Engineering an antibody Fv against an archaeal riboflavin kinase

The antibody covers a patch of strands, loops and helical turns on riboflavin kinase from Candidatus Bathyarchaeota archaeon. Exposed phenylalanines, valines and leucines lie there among charged side chains. All structures here are computed, not measured, as is each judgement of whether binding rises, falls or holds.

Target sequence: MAERAKTNLKNHDFLTVGNFEKLICVEGRVFSGSGEGAKFTGLPWFKRQIIEVFGFTPYPGTLNLKLDEEGKRLRRVLEVNPTVIASENGYCRGKCFKARLGFIDVVVIIPEVEGYPDDMLEVVAPVNLRESFGLKDGELVVLSIVLE

Starting Fv: VH: DVQLQESGPSLVKPSQTLSLTCSVTGDTKRVRAVSWIRKFPGNRLEYMGYVIKEELPGYNPSLKSRISITRDTSKNQYYLDLNSVTTEDTATYYCANVLLDYWGQGTLVTVSA VL: DIVLTQSPATLSVTPGNSVSLSCRASQSNVEYVHWYQQKSHESPRLLIKYARYRESGIPSRFRGRGRGTRFRLSINSVETEDFGMYFCQQFESGQATFGGGTKLEIK

Folding the sequences together gives this model.
């Protein structure tokens, strides 16, 4: 991975998926936030792009995760090679990453918004994760995020 | 404060459909998606599948041709149908919250002529 | 196609002694395992999630560790209530996989 050499990435940061895919596991805690940077998740152009690029129909809204220091370090690793979702209506762009929460495929989003916290990730899924998985504020979840 | 309870027949004949119900009581809004798991004689656990919403069930590939998992959230009930059973389907059947953190008590189903 | 191999299959121990249970994933993409206890005539109970985090109400004598393909559950100073089956489990895309189990029994 050419981008790995640029980031001083440690080999033990990866889990191998099959013979060639790499995963990075990021721990986060659920919290109730404003979601200011991800307000576009309810818009038709966002839905269309998620379906086209990631293959599922997103539930409008996000699960917010708070990161510790290791999570922040791993987030910087992710940001080297994002899939970018482009706005059609003047909204901000979002960095997107294919991921999994438990057995369900999700997308991790880092909105490109001035002042977006460096200790936060947002998760888009085909269902309301808080409701469907019974997640409460403070609960620990682990995302398995695909590196490309 | 949430409970899951399996119910259904304890004896099913080969070639029939096994139909089980998982009833959720207490704080029912906390369990809107379930998984089904079975334990065979000899203590082997097998994940069978889940339902998160009507359009999003998922099934163990080994069962995919004969399993259906559905729900009725107005009744707080979740259903397992397993078609064309054989004696190899004799097991204790559990429903659980979708990420397997809370389990029902289980129900033994015997498949016998 | 992930297989979780637990060893030993049976572990006999005198109460008060400590034990370590092993769970090894095949060469595929296991991120973390979760540990369950099942006593006779009971349903499985989640003990440890994400390899190391104890569930609420689980005694501190239970400790999980490991990463990648090798995971362990330790029980310090086994108590009589601890005897039963122990399973590791992991999630895959669209399903879950369980190990074959370790039976913890009185010596």
């Amino acid at each position: 991975m050419a981008e790995r050499a640029k980031t001083n990435l440690k080999n033990h940061d990866f889990l191998t998926v099959g013979n060639f895919e790499k995963l990075i596991c990021v721990e986060g805690r659920v919290f109730s936030g404003s979601g200011e940077g991800a307000k576009f998740t309810g818009l038709p152009w966002f839905k269309r792009q998620i379906i086209e690029v990631f293959g599922f129909t997103p539930y409008p809204g996000t699960l917010n995760l708070k990161l510790d220091e290791e999570g922040k370090r791993l987030r910087r690793v992710l940001e080297v090679n994002p899939t970018v979702i482009a706005s059609e209506n003047g909204y901000c762009r979002g960095k997107c990453f294919k991921a999994r929460l438990g057995f369900i495929d999700v997308v991790v989003i880092i909105p490109e918004v001035e002042g977006y916290p460096d200790d936060m990730l947002e998760v888009v899924a085909p269902v309301n994760l808080r409701e469907s998985f019974g997640l409460k504020d403070g609960e620990l979840v682990v995302l398995s995020i695909v590196l490309e | 404060d949430v409970q899951l309870q399996e119910s259904g027949p304890s004896l099913v004949k080969p070639s029939q459909t096994l139909s089980l119900t998982c009833s959720v009581t207490g704080d029912t809004k906390r369990v809107r998606a379930v998984s089904w798991i079975r334990k065979f004689p000899g203590n082997r656990l097998e994940y069978m599948g889940y339902v998160i919403k009507e359009e999003l069930p998922g099934y163990n590939p080994s069962l995919k041709s004969r399993i259906s998992i559905t729900r009725d959230t107005s009744k707080n009930q979740y259903y397992l149908d397993l078609n064309s059973v054989t004696t190899e389907d004799t097991a204790t059947y559990y429903c659980a919250n979708v990420l397997l953190d809370y389990w029902g008590q289980g129900t033994l189903v015997t498949v016998s002529a | 196609d992930i297989v979780l191999t637990q060893s030993p299959a049976t572990l006999s121990v005198t109460p008060g002694n400590s034990v370590s249970l092993s769970c090894r994933a095949s060469q595929s993409n296991v991120e973390y395992v979760h540990w369950y206890q099942q006593k006779s005539h009971e349903s499985p109970r989640l003990l440890i999630k994400y390899a190391r985090y104890r569930e609420s109400g689980i005694p501190s004598r239970f400790r999980g560790r490991g990463r990648g393909t090798r995971f362990r559950l330790s029980i310090n100073s086994v108590e009589t209530e601890d005897f039963g089956m122990y399973f590791c489990q992991q999630f895959e895309s669209g399903q879950a996989t369980f190990g074959g189990g370790t039976k913890l029994e009185i010596k």

Numbering is sequential along each chain. Antibody residues are marked VH or VL, and unmarked residues belong to the target. At the start, VH covers Val127, Glu131 and Phe133, VL covers the strands carrying Cys25, Glu27 and Leu140 to Ser144, and both reach the loop residue Phe103. Each round edits the current lead, the best design so far.

Round 1. When it comes to VH Y50A with VL E31M and S93L, predicted binding gets worse. Alanine removes the VH Tyr50 ring that rests against Phe103. VL Met31 packs along Leu23 to Cys25, but gives up the glutamate's salt bridge to Arg100 and hydrogen bond to Ser144. Either loss may outweigh the salt bridges gained elsewhere, and the edits are dropped.

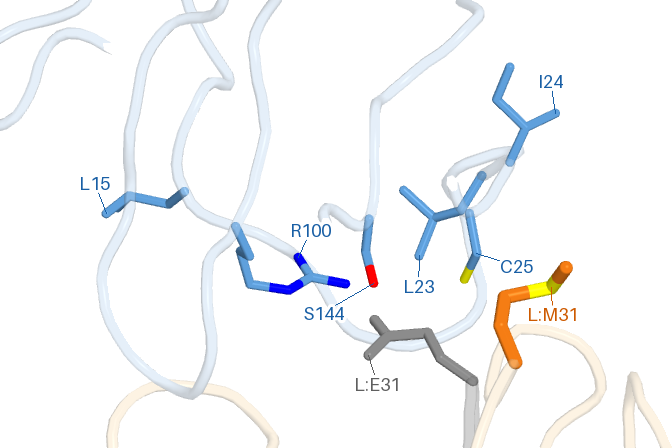
VL E31M near Cys25, Arg100 and Ser144, with the old side chain gray, the new one orange and target residues blue. Here and below, any dashes link polar atoms that lie close in one sampled model; some don't hold up in repeat predictions, and the text doesn't count them.

Round 2. With the current lead as the baseline, VH R32W and I52S with VL F91L lower predicted affinity sharply. No reliable pose emerges, so only the old contacts offer clues. The edits remove the charge that pairs with Glu131, the branched side chain against Val127 and Phe133, and the ring against Gly102 and Phe103.

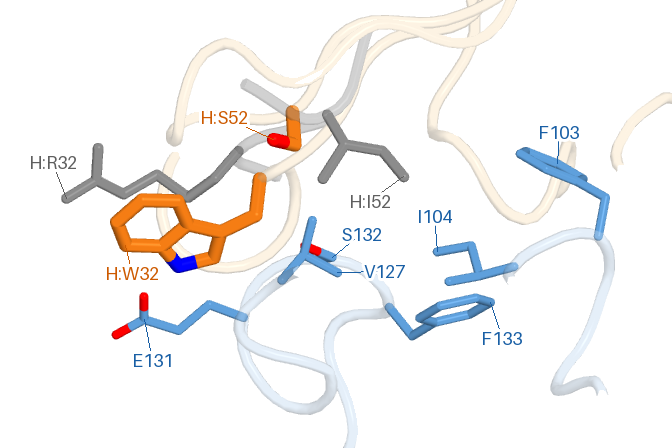
VH R32W and I52S, shown with Val127, Glu131 and Phe133.

Round 3. The set VL N29F, Y53K and S93E seems to hurt modelled binding. VL Phe29 still meets Val17, and VL Lys53 still meets Leu140, but the lysine does not replace the tyrosine's hydrogen bond to Glu27. VL Glu93 also brings a negative charge close to Asp105, where it is probably repelled.

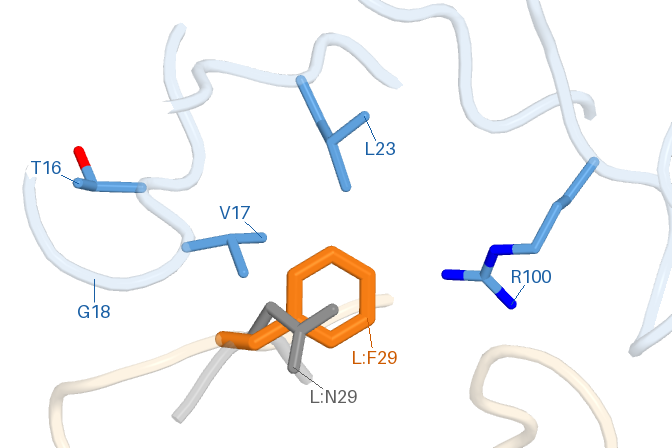
VL N29F, shown with Thr16, Val17 and Leu23.

Round 4. For VH R32K with VL E31L and Y53H, predicted binding gets worse. VL His53 preserves the tyrosine's contacts with Glu27 and Leu140. However, the shorter VH Lys32 only grazes Glu131, and the nonpolar VL Leu31 cannot bond to Arg100 or Ser144. The lost polar interactions are a plausible cause.

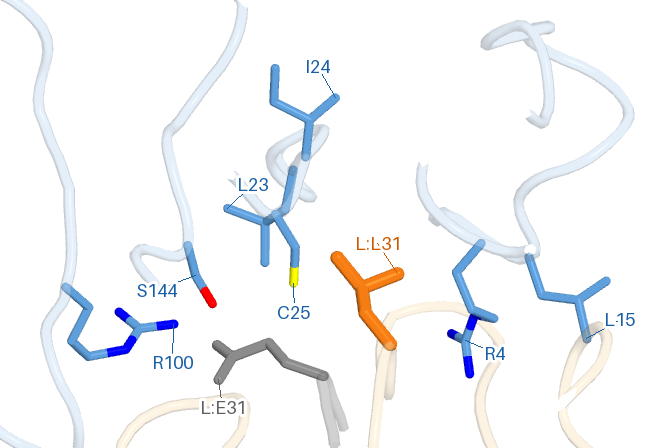
VL E31L, shown with Leu23, Cys25, Arg100 and Ser144.

Round 5. Against the current lead, VL F91H, S93R and G94R lower computed affinity. VL Arg93 finds a salt bridge to Glu21, but CDR-L3 loses the backbone hydrogen bonds from VL 91 to Arg100 and from VL 94 to Phe103. This suggests that the fit of the loop's main chain matters more than an added charge pair.

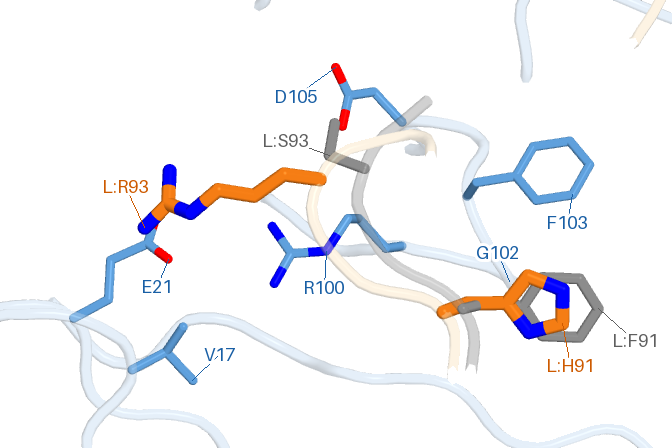
VL F91H and S93R, shown with Glu21, Arg100 and Phe103.

Round 6. Together, VL Y50F, Y53W and F91Y seem to hurt predicted binding badly, leaving no trustworthy pose. All three positions stay aromatic, yet VL 50 loses its hydroxyl beside Leu140 to Val142, and VL 53 grows bulkier beside Glu27. CDR-L2 may fit these strands too closely for such changes.

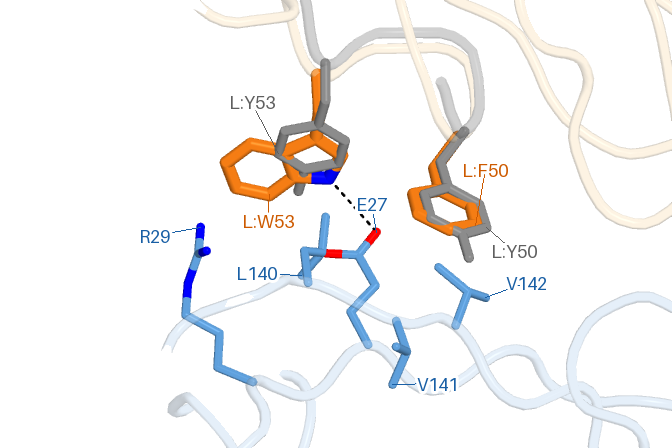
VL Y53W and Y50F, shown with Glu27, Leu140 and Val142.

Round 7. When it comes to VH R30L and A33R with VL N29S, predicted binding gets far worse, and the model cannot place the Fv with confidence. Removing VH Arg30 from beside Lys136 might relieve repulsion, but a long arginine at VH 33 may crowd Ser132. VL Ser29 also offers less surface to Val17.

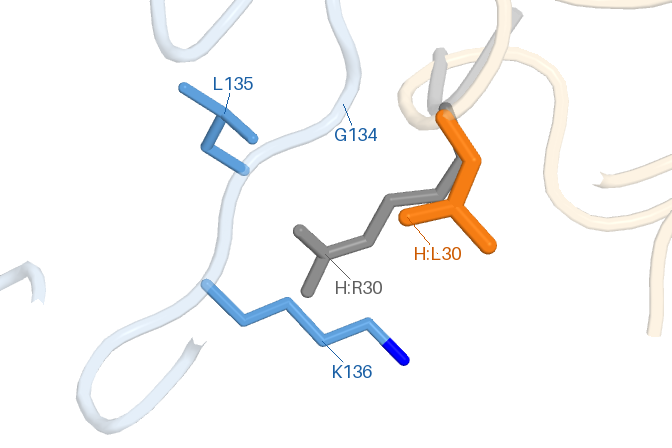
VH R30L laid onto the earlier design's pose, with Gly134, Leu135 and Lys136.

Round 8. Relative to the current lead, VH I52L with VL F91Y and G94S keeps predicted affinity near baseline. VH Leu52 holds Val127 but releases Phe133, while CDR-L3 retains its backbone bonds to Arg100 and Phe103. Since VL Tyr91 is tolerated here, suspicion for round 6 shifts toward the CDR-L2 edits. The starting design remains the current lead.

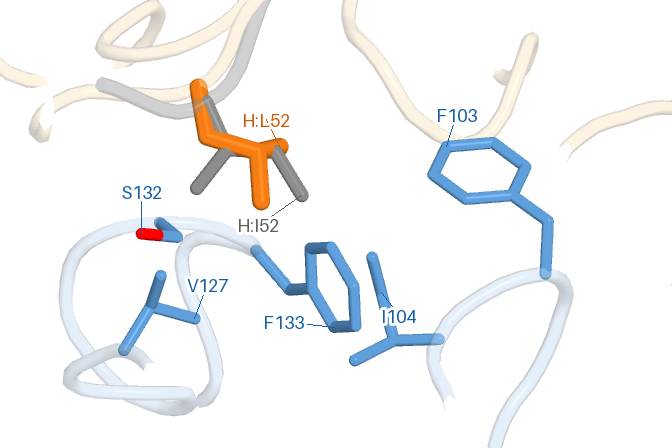
VH I52L, shown with Phe103, Val127 and Phe133.

Round 9. The combination of VH I52Q with VL Y53W and Q95W seems to hurt modelled binding severely, and no dependable pose results. As in round 2, a polar residue replaces VH Ile52 at a hydrophobic site. As in round 6, tryptophan occupies VL 53. Both are suspects, though neither is tested alone.

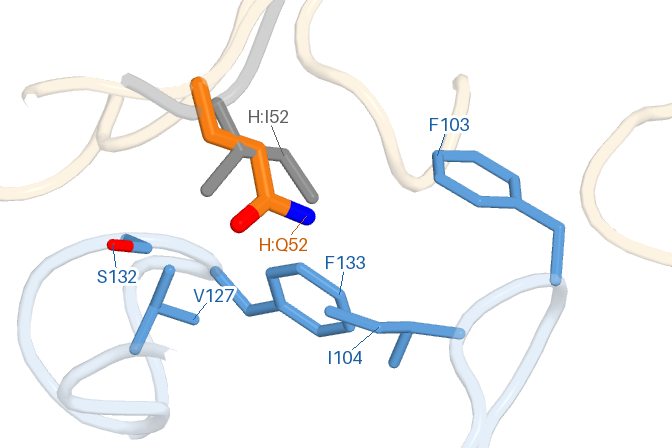
VH I52Q laid onto the earlier design's pose, with Phe103, Val127 and Phe133.

Round 10. For VH L56Y with VL E92Y and Q95N, predicted binding gets better. VH Tyr56 lies against Ile104, Pro126 and Val127, which the leucine only brushes, and a broad ring suits this nonpolar patch. The VL replacements make little contact, so the new packing is the likeliest explanation, though unproven. All three edits enter the current lead.

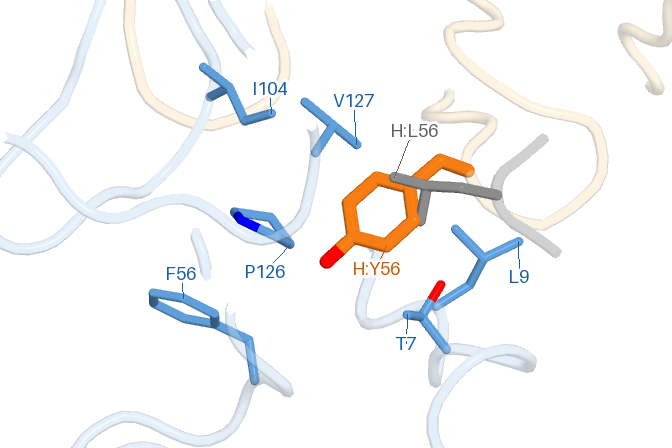
VH L56Y, shown with Ile104, Pro126 and Val127.

Round 11. With that lead as the baseline, VH D101E with VL N29V and G94P raises predicted affinity, and the pose shifts. VL Pro94, which has no backbone NH, trades the glycine's hydrogen bond with Phe103 for packing against it. VH Arg30 and Ala33 settle onto Lys136 and Ser132, while VH Arg32 touches Glu131 without its salt bridge. VL Val29 makes no lasting contact and VH Glu101 approaches the like-charged Glu139, so the gain may belong to the new pose as a whole. All three edits are kept.

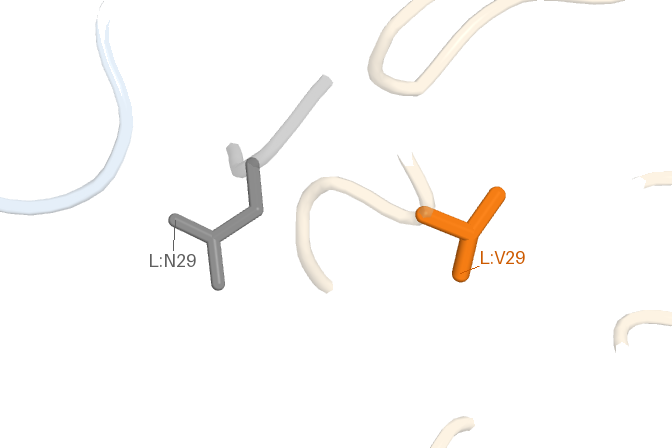
VL N29V, with the old binder laid onto the new pose and no target residue near enough to draw.

Round 12. The set VL E31Y, Y50T and Y92M seems to hurt computed binding. VL 31 and VL 92 keep their contacts with Cys25 and Arg100. The clearest loss is at VL 50, where tyrosine spans Leu140, Val141 and Val142 but the small threonine reaches only Val142. The edits are dropped.

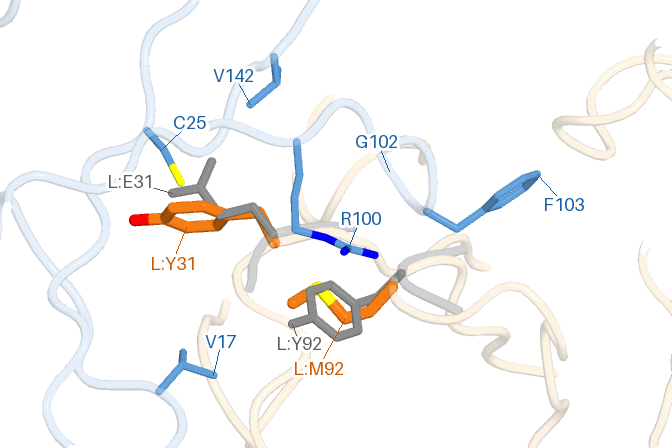
VL Y92M and E31Y, shown with Cys25, Arg100 and Phe103.

Round 13. Now, when it comes to VH R32K with VL E31L and Y53H, predicted binding stays about where it was. Each replacement preserves its predecessor's contacts. These same edits are costly in round 4, but the current lead already lacks the salt bridges they break there, which probably explains the difference. They are not carried forward.

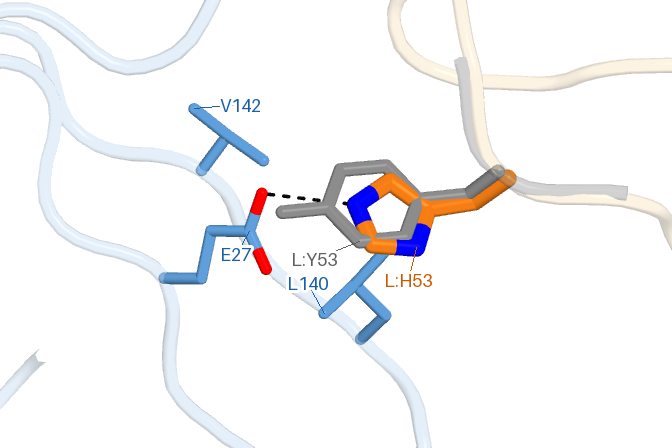
VL Y53H, shown with Glu27, Leu140 and Val142.

Round 14. Against the current lead, VL E31L, Y92L and P94G lower predicted affinity. The leucines maintain the contacts with Cys25 and Arg100, but VL Gly94 scarcely reaches Phe103 and does not recover its original hydrogen bond. VL Tyr32 also leaves Leu101. The shifted pose may depend on proline's packing and stiffness.

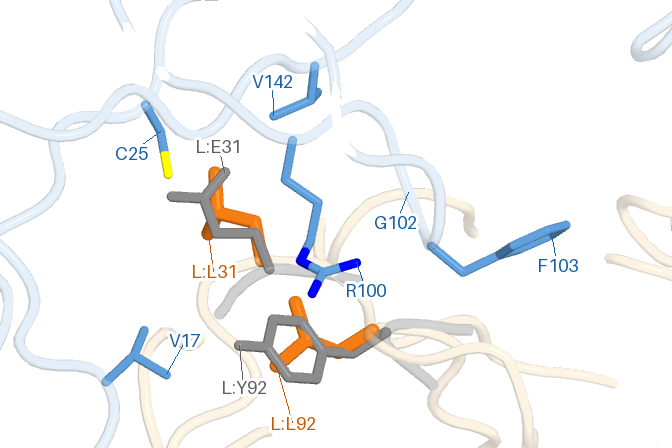
VL Y92L and E31L, shown with Cys25, Arg100 and Phe103.

Round 15. Taken together, VH R32K with VL Y53H and A96M seems to help modelled binding. VH Lys32 stays against Glu131, and VL His53 keeps the hydrogen bond to Glu27. The long, flexible VL Met96 reaches Phe103, where alanine has no stable contact. The first two edits bring no gain in round 13, which points to the methionine, although VL E31L complicates that comparison. All three join the current lead.

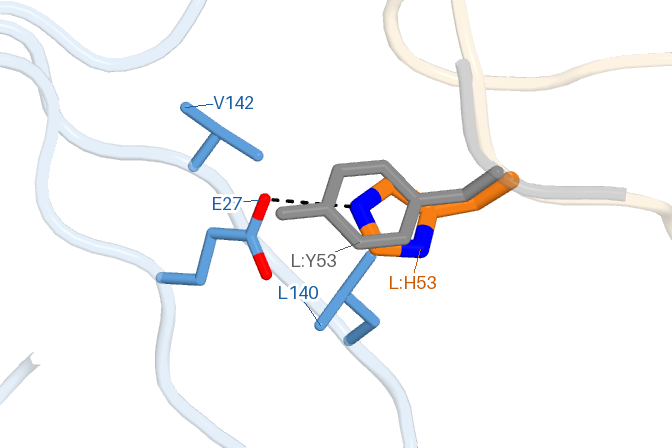
VL Y53H beside Glu27, Leu140 and Val142.

Round 16. For VH R30K with VL Y50R and P94L, predicted binding gets far worse, with no convincing pose. The edits shorten the side chain now paired with Glu139, put a charge against the nonpolar Leu140 to Val142, and remove the proline beside Phe103. Any of these could contribute, and none is kept.

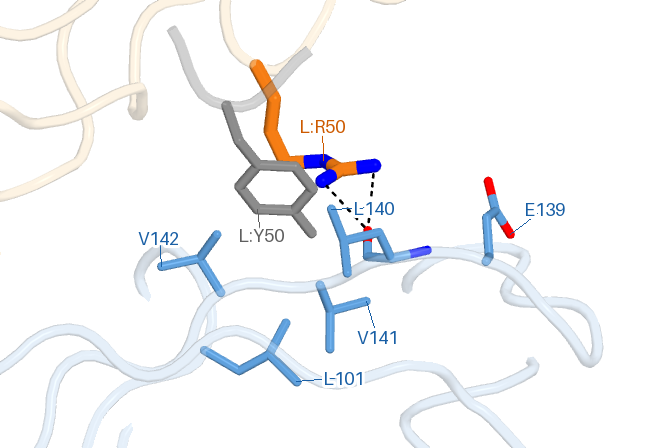
VL Y50R, shown with Leu140, Val141 and Val142.

The best design is the lead from round 15, carrying VH R32K, L56Y and D101E with VL N29V, Y53H, E92Y, G94P, Q95N and A96M. It is predicted to bind far better than the start, and its interface is modelled with confidence.

Final Fv: VH: DVQLQESGPSLVKPSQTLSLTCSVTGDTKRVKAVSWIRKFPGNRLEYMGYVIKEEYPGYNPSLKSRISITRDTSKNQYYLDLNSVTTEDTATYYCANVLLEYWGQGTLVTVSA VL: DIVLTQSPATLSVTPGNSVSLSCRASQSVVEYVHWYQQKSHESPRLLIKYARHRESGIPSRFRGRGRGTRFRLSINSVETEDFGMYFCQQFYSPNMTFGGGTKLEIK

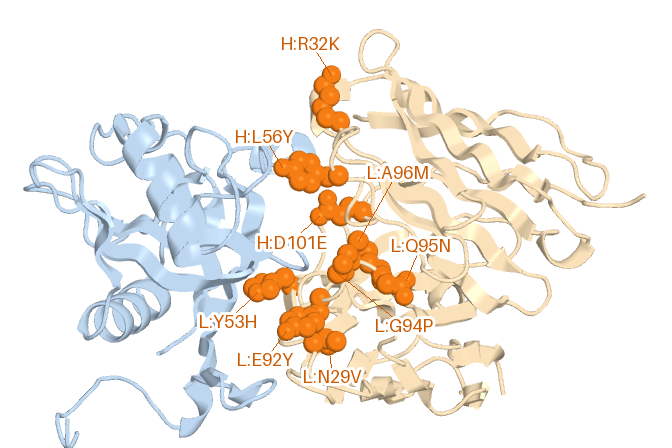
The whole final complex, with the target pale blue, the binder pale orange and the side chains that differ from the start as orange spheres.

The predictions favor a binder that surrounds Phe103 with aromatic and nonpolar side chains: VH Tyr50, Ile52 and Val98, with VL Pro94 and Met96. The backbone at VL 91 and 92 should remain able to hydrogen bond to Phe103 and Arg100. Nearby, VH Tyr56 covers Val127, and VH Val98 and Leu99 cover Phe133. On the strands, the predictions favor tyrosine at VL 50 across Leu140 to Val142, and a modest hydrogen-bonding ring, tyrosine or histidine, at VL 53 facing Glu27. The value of the charges at VH 32 and VL 31 appears to depend on the pose.

Because the edits come in groups, the warnings are inferences. The predictions disfavor designs with a polar residue at VH 52, tryptophan at VL 53, a replacement for either chain's Tyr50, or a charged residue at VL 93.